# Reading a nanobody interface, step by step

The target, an aminoglycoside N(6')-acetyltransferase type 1 from Vagococcus: MIKECSTKDIHELVILAQEIYHNSSKDELIEEFRSYLNQSNQQILLWTDVTEIVGFAQFSIRTDYVEGTHSSPCGYLEGVFVKETYRHQKIAKKLVQQGQHWTEVNGCSEFASDCEIDNVASLSFHQKIGFKEVSRTIHFLKKDKKR

The starting nanobody: QVQLVESGGGLVQAGDSLRLSCAASGRTGSIDFMAWFRQAPGKEREFVAAIDREDGNTYYADSVRGRFTISKDNAKNTVNLRMNSLKSEDTAIYYCAAIRLLGEGSGRFLRQELYWGQGTQVTVSS

Computed backbone of the complex, before any changes:
């Protein structure tokens, strides 16, 4: 079922997150998740099967400009993961719906997210859970000669 | 394991059409998307088109939208790319790819495996 992440959940959550982040150490992930729990503009929701964490999602409330939006603050989906053996049970959709509700009760009227333009899996996921594409952006870089 | 074999490449004139095909074999039941990528000489491999094997939804790079059509034949485990109004900029090696999701996710938490074919050359002369 859905619950808010607490300090006691961090070690189990990190074990799950290491399946995603092969190159990050446990200590780095622990510190990252602890940092989020200390921020009122961050939310981590867990999906538990009995006592096992089988999915999670991270949300934020953003006050800086968010591409394609017309209000501030704006709710934001930072990411979601559900274990392969738990796919097709609408767990990710329910996690995202609950996170969107959290942003609404915290004063947001828009809920945004993003992905890389060629990330088909993420694009498909966003469309299936009800996001609409509103913008595509091109980033330019010019190196400074020298200072 | 999944094996992918592309066919249908060749030399054509600008404005012509061409049809690529990709035959998938092996453990294809866990594949979520079939896709086409391409790599021009001296450039990085870039996304062209994809199709969701479950619901048939399609996705296209902006550079090919309206000109290319991806389709699937579930009975033969094949995916096709019909390329119309070809331009010299479409010259590349075209790779079929199969994408298996290792969970449901998005953003920084996405986990997937990709399987690649050997590629088929498409050359568009002006």
């Amino acid at each position: 079922m859905i619950k808010e992440c607490s300090t006691k959940d961090i070690h189990e959550l990190v074990i799950l997150a290491q399946e995603i982040y092969h190159n990050s150490s446990k200590d780095e992930l622990i510190e990252e998740f602890r940092s989020y729990l200390n921020q009122s503009n961050q939310q981590i929701l867990l999906w538990t099967d009995v006592t096992e964490i089988v999915g999670f999602a991270q949300f934020s409330i953003r006050t800086d400009y968010v591409e394609g939006t017309h209000s501030s603050p704006c709710g934001y989906l930072e990411g979601v993961f559900v274990k392969e053996t738990y796919r097709h049970q609408k767990i990710a959709k329910k996690l995202v719906q609950q996170g969107q509700h959290w942003t609404e009760v915290n004063g947001c009227s828009e809920f945004a997210s993003d992905c890389e333009i060629d990330n088909v899996a993420s694009l498909s996921f966003h469309q299936k859970i009800g996001f609409k594409e509103v913008s595509r952006t091109i980033h330019f870089l010019k190196k400074d000669k020298k200072r | 394991q999944v094996q992918l074999v592309e066919s249908g490449g060749g030399l054509v004139q600008a404005g012509d059409s061409l049809r690529l095909s990709c035959a998938a074999s092996g453990r294809t039941g866990s594949i979520d998307f079939m896709a086409w990528f391409r790599q021009a000489p001296g450039k990085e491999r870039e996304f062209v088109a994809a199709i969701d094997r479950e619901d048939g939804n399609t996705y296209y790079a902006d550079s090919v939208r309206g000109r290319f059509t991806i389709s699937k034949d579930n009975a033969k485990n094949t995916v096709n790319l019909r390329m119309n109004s070809l331009k010299s900029e479409d010259t590349a090696i075209y790779y079929c790819a199969a994408i298996r999701l290792l969970g449901e996710g998005s953003g920084r938490f996405l986990r997937q495996e990709l399987y690649w074919g050997q590629g088929t050359q498409v050359t568009v002369s002006s």

The nanobody's CDR3 loop lies along target strand residues G79 to V82, near I20 and Y21. Its CDR1, CDR2 and framework meet the target helix running from V120 to K128.

All structures, and all verdicts on binding, come from computation rather than measurement. Numbering is sequential along each chain, not an antibody scheme. Every mutation is in the nanobody, and each step is compared with the parent sequence, the best design up to that point.

## 1. What follows from E to N at position 104, S to V at 106 and R to H at 108?

Predicted affinity falls sharply, and no reliable pose emerges. In the parent's CDR3, E104 and S106 form backbone hydrogen bonds with target V82 and V80, while R108 makes a salt bridge with target E32. Shorter, mostly neutral histidine probably cannot replace that bridge, but the blame cannot be divided.

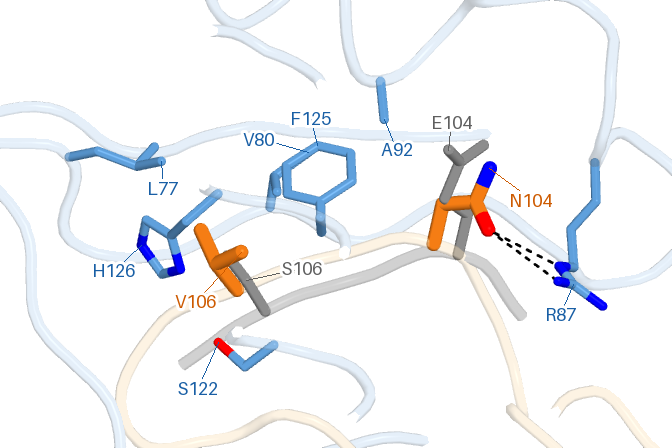
S to V at 106 and E to N at 104 near target V80, A92 and F125, with old side chains gray, new ones orange and target residues blue. These views use one predicted model apiece and draw its polar contacts as dashes; some don't hold up in repeat predictions, and the text doesn't count them.

## 2. What does E to D at position 54 do?

Predicted binding is essentially unchanged, and the parent stays. Either acid only grazes target H88 from CDR2, so shortening it presumably costs little.

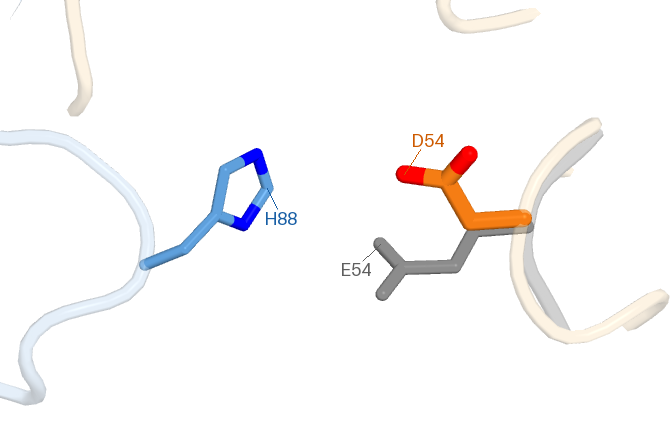
E to D at 54 beside target H88.

## 3. Does Q to L at position 112 matter?

Predicted affinity holds about level, so the mutation is not kept. In CDR3, glutamine merely brushes target A121, and leucine finds no lasting partner.

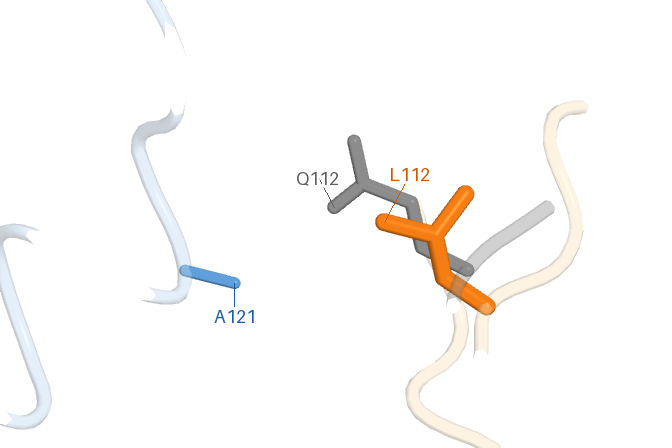
Q to L at 112 beside target A121.

## 4. How about L to Q at position 102, G to D at 103 and G to Y at 105?

The design is predicted to bind far more weakly, with no dependable pose. The original CDR3 residues lie lightly along the target around F81. Glycines allow close approach and unusual backbone angles, so adding side chains may disturb the loop's fit.

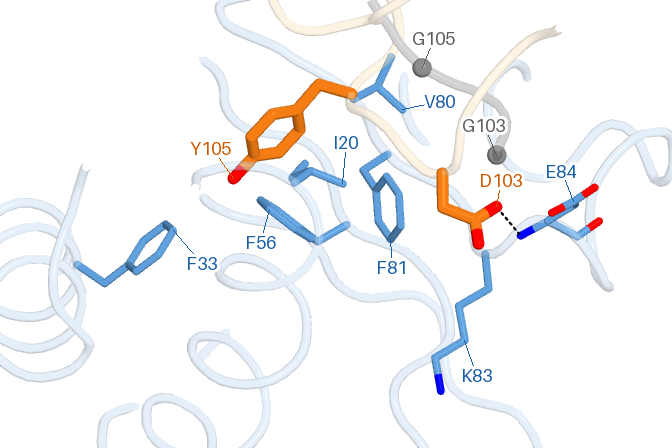
G to Y at 105 and G to D at 103 near target V80, F81 and E84.

## 5. What comes of Y to H at position 59, L to Y at 101 and F to L at 109?

Predicted binding is greatly reduced, and the pose becomes uncertain. In the parent, CDR2's Y59 rests on target V120, L123 and S124, L101 meets target R87, and F109 nestles among target I20, Y21, F56 and F81. Shrinking the aromatic residues may loosen both patches, though no mutation is isolated.

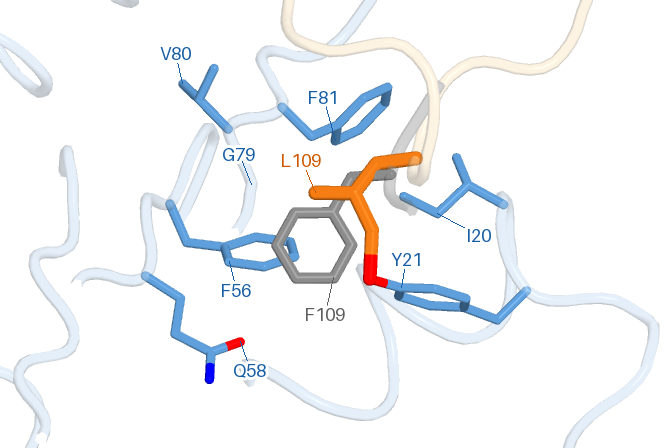
F to L at 109 among target I20, Y21, F56 and F81.

## 6. What happens with R to P at position 108 and F to R at 109?

Predicted binding is improved, and this becomes the parent sequence. P108 leans on target Y21, while R109 lies against target H22 and forms a backbone hydrogen bond with it. Nanobody E54 also gains a salt bridge to target K128. Yet the bridge to target E32 and the phenylalanine's packing vanish, so the contacts do not readily explain the gain.

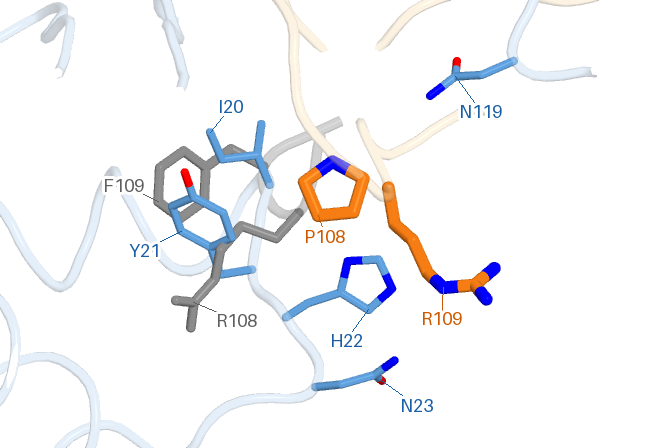
F to R at 109 and R to P at 108 near target Y21 and H22, with the old binder laid onto the new pose.

## 7. What is the effect of S to F at position 106?

Predicted affinity rises, and the mutation is carried forward. Serine has a backbone hydrogen bond to target V80 and rests on target F125. Phenylalanine keeps both and also reaches target L77, E78, G79, S122 and H126. Its ring appears to fill a largely nonpolar pocket between strand and helix that serine leaves mostly empty.

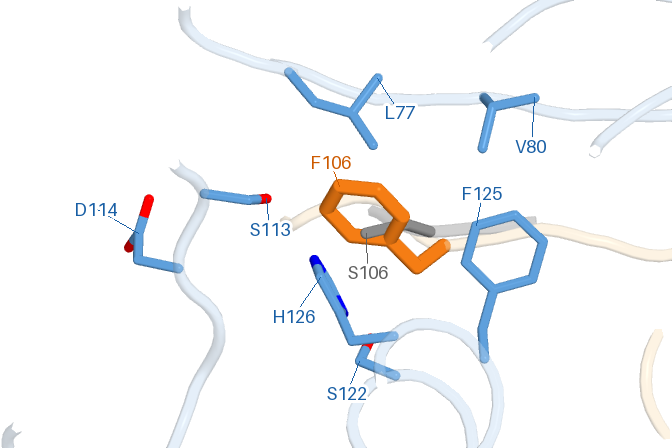
S to F at 106 among target L77, V80, F125 and H126.

## 8. What about G to S at position 105 and F to L at 106?

Predicted affinity drops steeply. L106 keeps the backbone bond to target V80 but no longer packs against target E78, G79 or S122. Position 105 touches the target only lightly either way. Poorer pocket filling is plausible, although serine could also strain the loop.

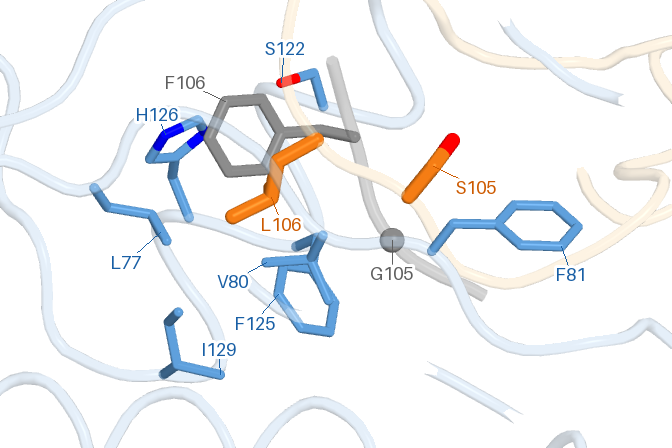
F to L at 106 and G to S at 105 near target L77, V80 and F125.

## 9. How does L to F at position 102 fare?

The variant is predicted to bind more weakly. The parent's L102 has a backbone hydrogen bond with target E84, whereas phenylalanine only skims target F81 and E84. Nanobody Y59 also loses packing. Here the larger ring seems to shift the fit without finding a pocket.

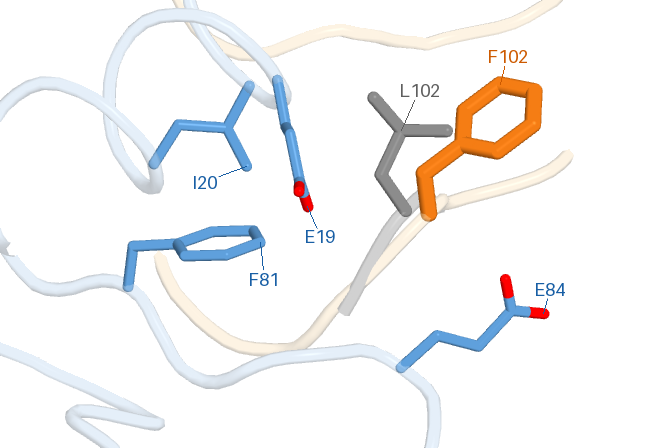
L to F at 102 near target I20, F81 and E84.

## 10. What results from D to V at position 32 and F to M at 33?

Predicted binding is much reduced. In CDR1, valine cannot form the salt bridge that D32 makes with target R87. M33 keeps the phenylalanine's partners, target V120, A121 and S124. The lost charge is a likely contributor, and nanobody R100 loses its bridge to target E84 too.

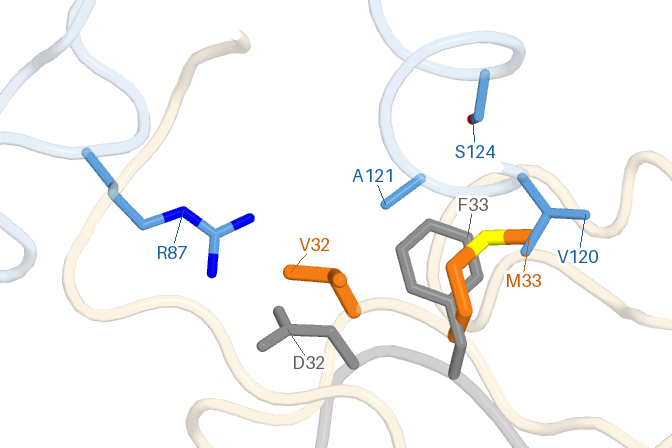
F to M at 33 and D to V at 32 near target R87, V120 and S124.

## 11. What do E to D at position 54, D to E at 55 and L to G at 101 bring?

Predicted affinity falls a long way, leaving no trustworthy pose. The parent's D55 pairs with target K128, and its L101 covers target A121. Since the mutation at 54 was neutral on an earlier parent, suspicion leans toward the longer acid at 55 or the lost leucine.

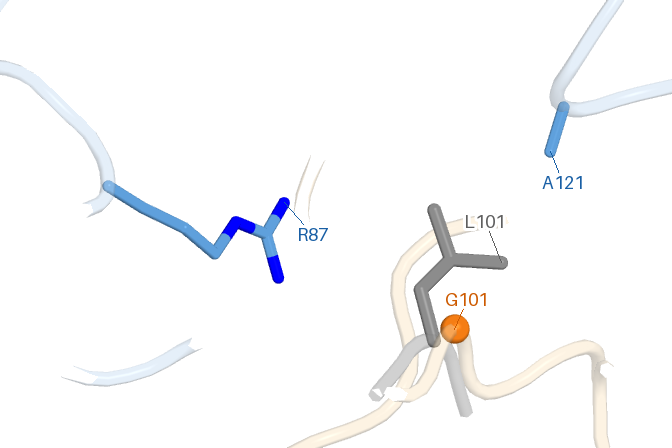
L to G at 101 near target R87 and A121.

## 12. What happens with R to Q at position 100 and L to V at 110?

The design is predicted to bind much more weakly. Neutral Q100 gives up the arginine's salt bridge to target E84. The smaller V110 sits on target A121, leaving the leucine's place against target I20, Y21 and F81. Either CDR3 loss could matter.

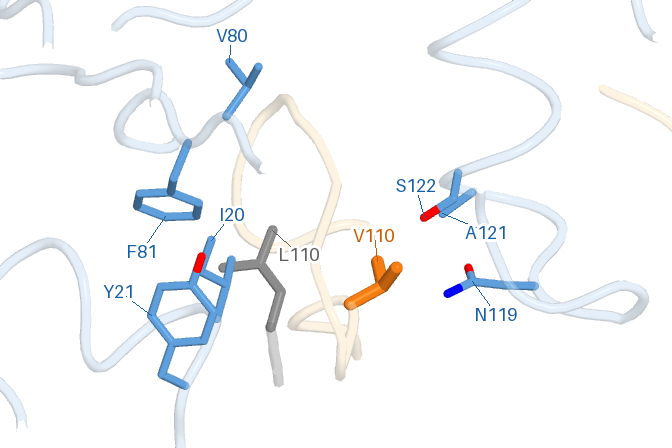
L to V at 110 near target I20, Y21, F81 and A121.

## 13. How do L to P at position 101 and L to R at 102 fare?

Predicted binding is reduced. Proline only grazes target A121, where leucine packs, and R102 lacks the parent's backbone bond to target E84. Despite its charge, the arginine forms no salt bridge with that acid, a reminder that ion pairs need suitable geometry.

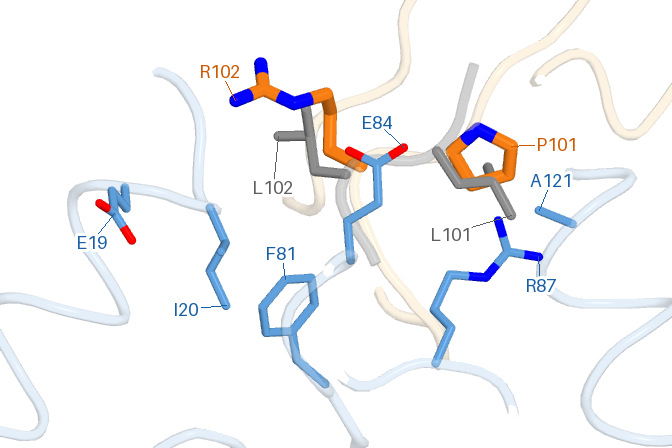
L to R at 102 and L to P at 101 near target F81, E84 and A121.

## 14. What follows from G to R at position 103, F to V at 106 and L to Y at 110?

Predicted affinity falls heavily, and no pose is convincing. Valine is probably too small for the phenylalanine's pocket by target F125. The added bulk at 103, near target V82, or at 110, near target I20, may also crowd the loop.

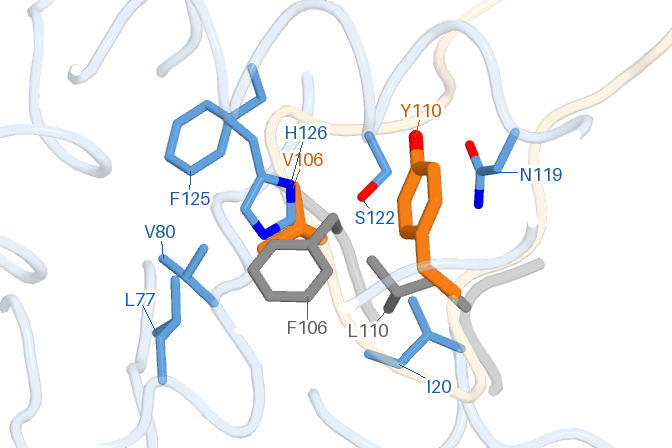
F to V at 106 and L to Y at 110 near target I20, L77 and F125.

## 15. What about E to R at position 104 and L to Q at 110?

Predicted binding is strongly reduced, with no credible pose. The parent's E104 lies against target A92 and F125, and its L110 against target I20, Y21 and F81. Reversing a charge near target R87 may be costly, as may placing an amide on a nonpolar patch.

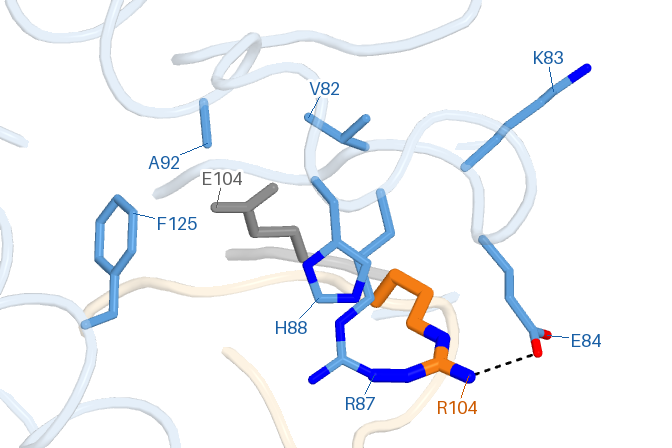
E to R at 104 near target V82, R87 and A92.

## 16. What does Y to D at position 59 do?

The variant is predicted to bind far more weakly. Tyrosine covers target V120, L123 and S124 and hydrogen-bonds to S124, while aspartate scarcely reaches target L123 and R136. This lone mutation suggests that the helix face needs a broad side chain that a short acid cannot replace.

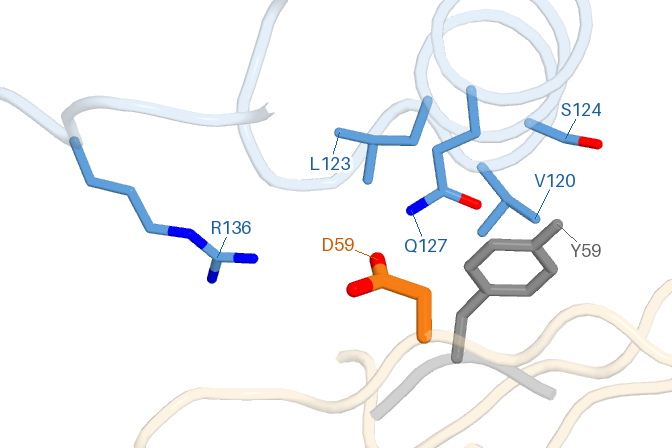
Y to D at 59 near target V120, L123, S124 and R136.

## 17. What comes of P to R at position 108, R to F at 109 and Q to L at 112?

Predicted affinity rises, giving a new parent sequence. R108 lies on target Y21 and takes over the bridge to target E32 from R109. F109 settles among target A17, Y21, L29, F33, F56 and F81, a nonpolar cluster well suited to its ring. L112, like glutamine, only brushes target A121.

This reverses step 6, but now with F106 present, and F109 has partly different neighbors than at the start. The pair's value may depend on the rest of the loop, though a contribution from L112 is not excluded.

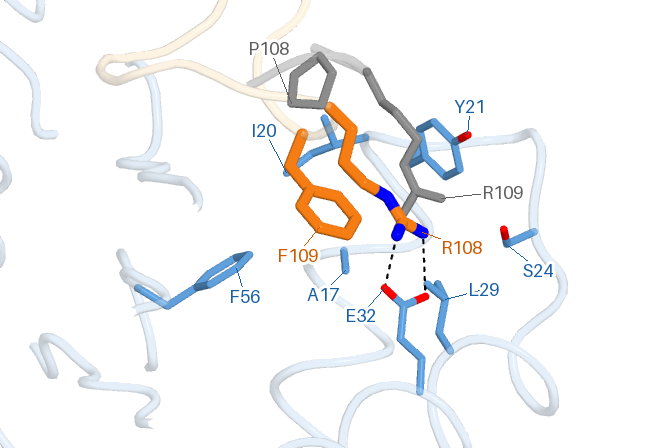
R to F at 109 and P to R at 108 near target Y21, L29, E32 and F56, with the old binder laid onto the new pose.

## 18. Does R to N at position 111 matter?

Predicted binding is about the same, and the parent is retained. Both CDR3 residues rest on target I20. Asparagine trades the arginine's hydrogen bond to target H22 for one to the backbone of I20, apparently an even exchange.

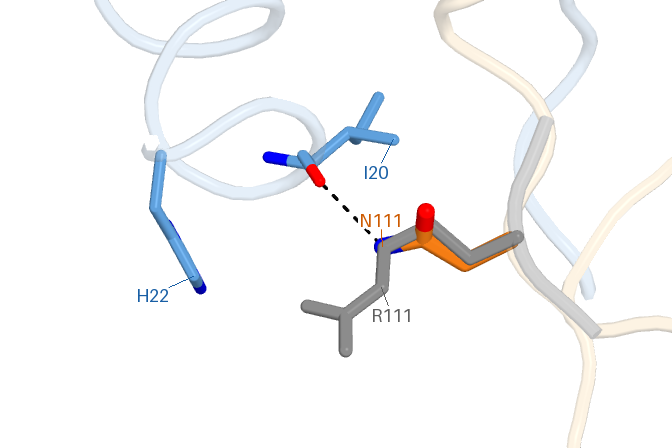
R to N at 111 beside target I20 and H22.

## What does this target want from a binder?

The best design comes from step 17: QVQLVESGGGLVQAGDSLRLSCAASGRTGSIDFMAWFRQAPGKEREFVAAIDREDGNTYYADSVRGRFTISKDNAKNTVNLRMNSLKSEDTAIYYCAAIRLLGEGFGRFLRLELYWGQGTQVTVSS

It differs from the start only by S to F at position 106 and Q to L at 112. It is predicted to bind far more tightly, with a confidently modelled interface.

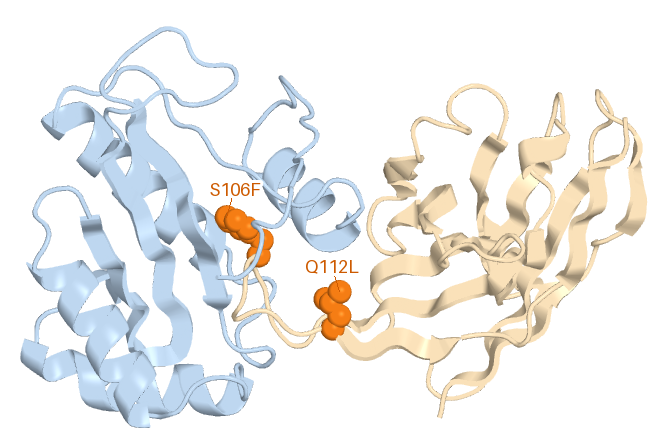
The final complex, with the target pale blue, the binder pale orange and side chains that differ from the start as orange spheres.

The predictions most clearly favor large aromatic side chains at nanobody positions 106, in the pocket by target L77 and F125, and 59, on the helix at V120 to S124. With F106 present, they also favor a loop with R108 near target E32 and F109 in the cluster around target Y21 and F56.

The favored design keeps complementary charges: nanobody D32 with target R87, R100 with target E84, and CDR2 acids with target K128. It also keeps F33 on the helix, E104's backbone bond to target V82, glycines at 103 and 105, and leucines at 101 and 110. Evidence for these is less direct, coming from contacts and grouped mutations. Positions 54, 111 and 112 tolerate the substitutions tried.

The predictions argue against a short acid at 59 and a bulky ring at 102. More tentatively, they discourage shrinking F106, crowding the glycines or removing paired charges.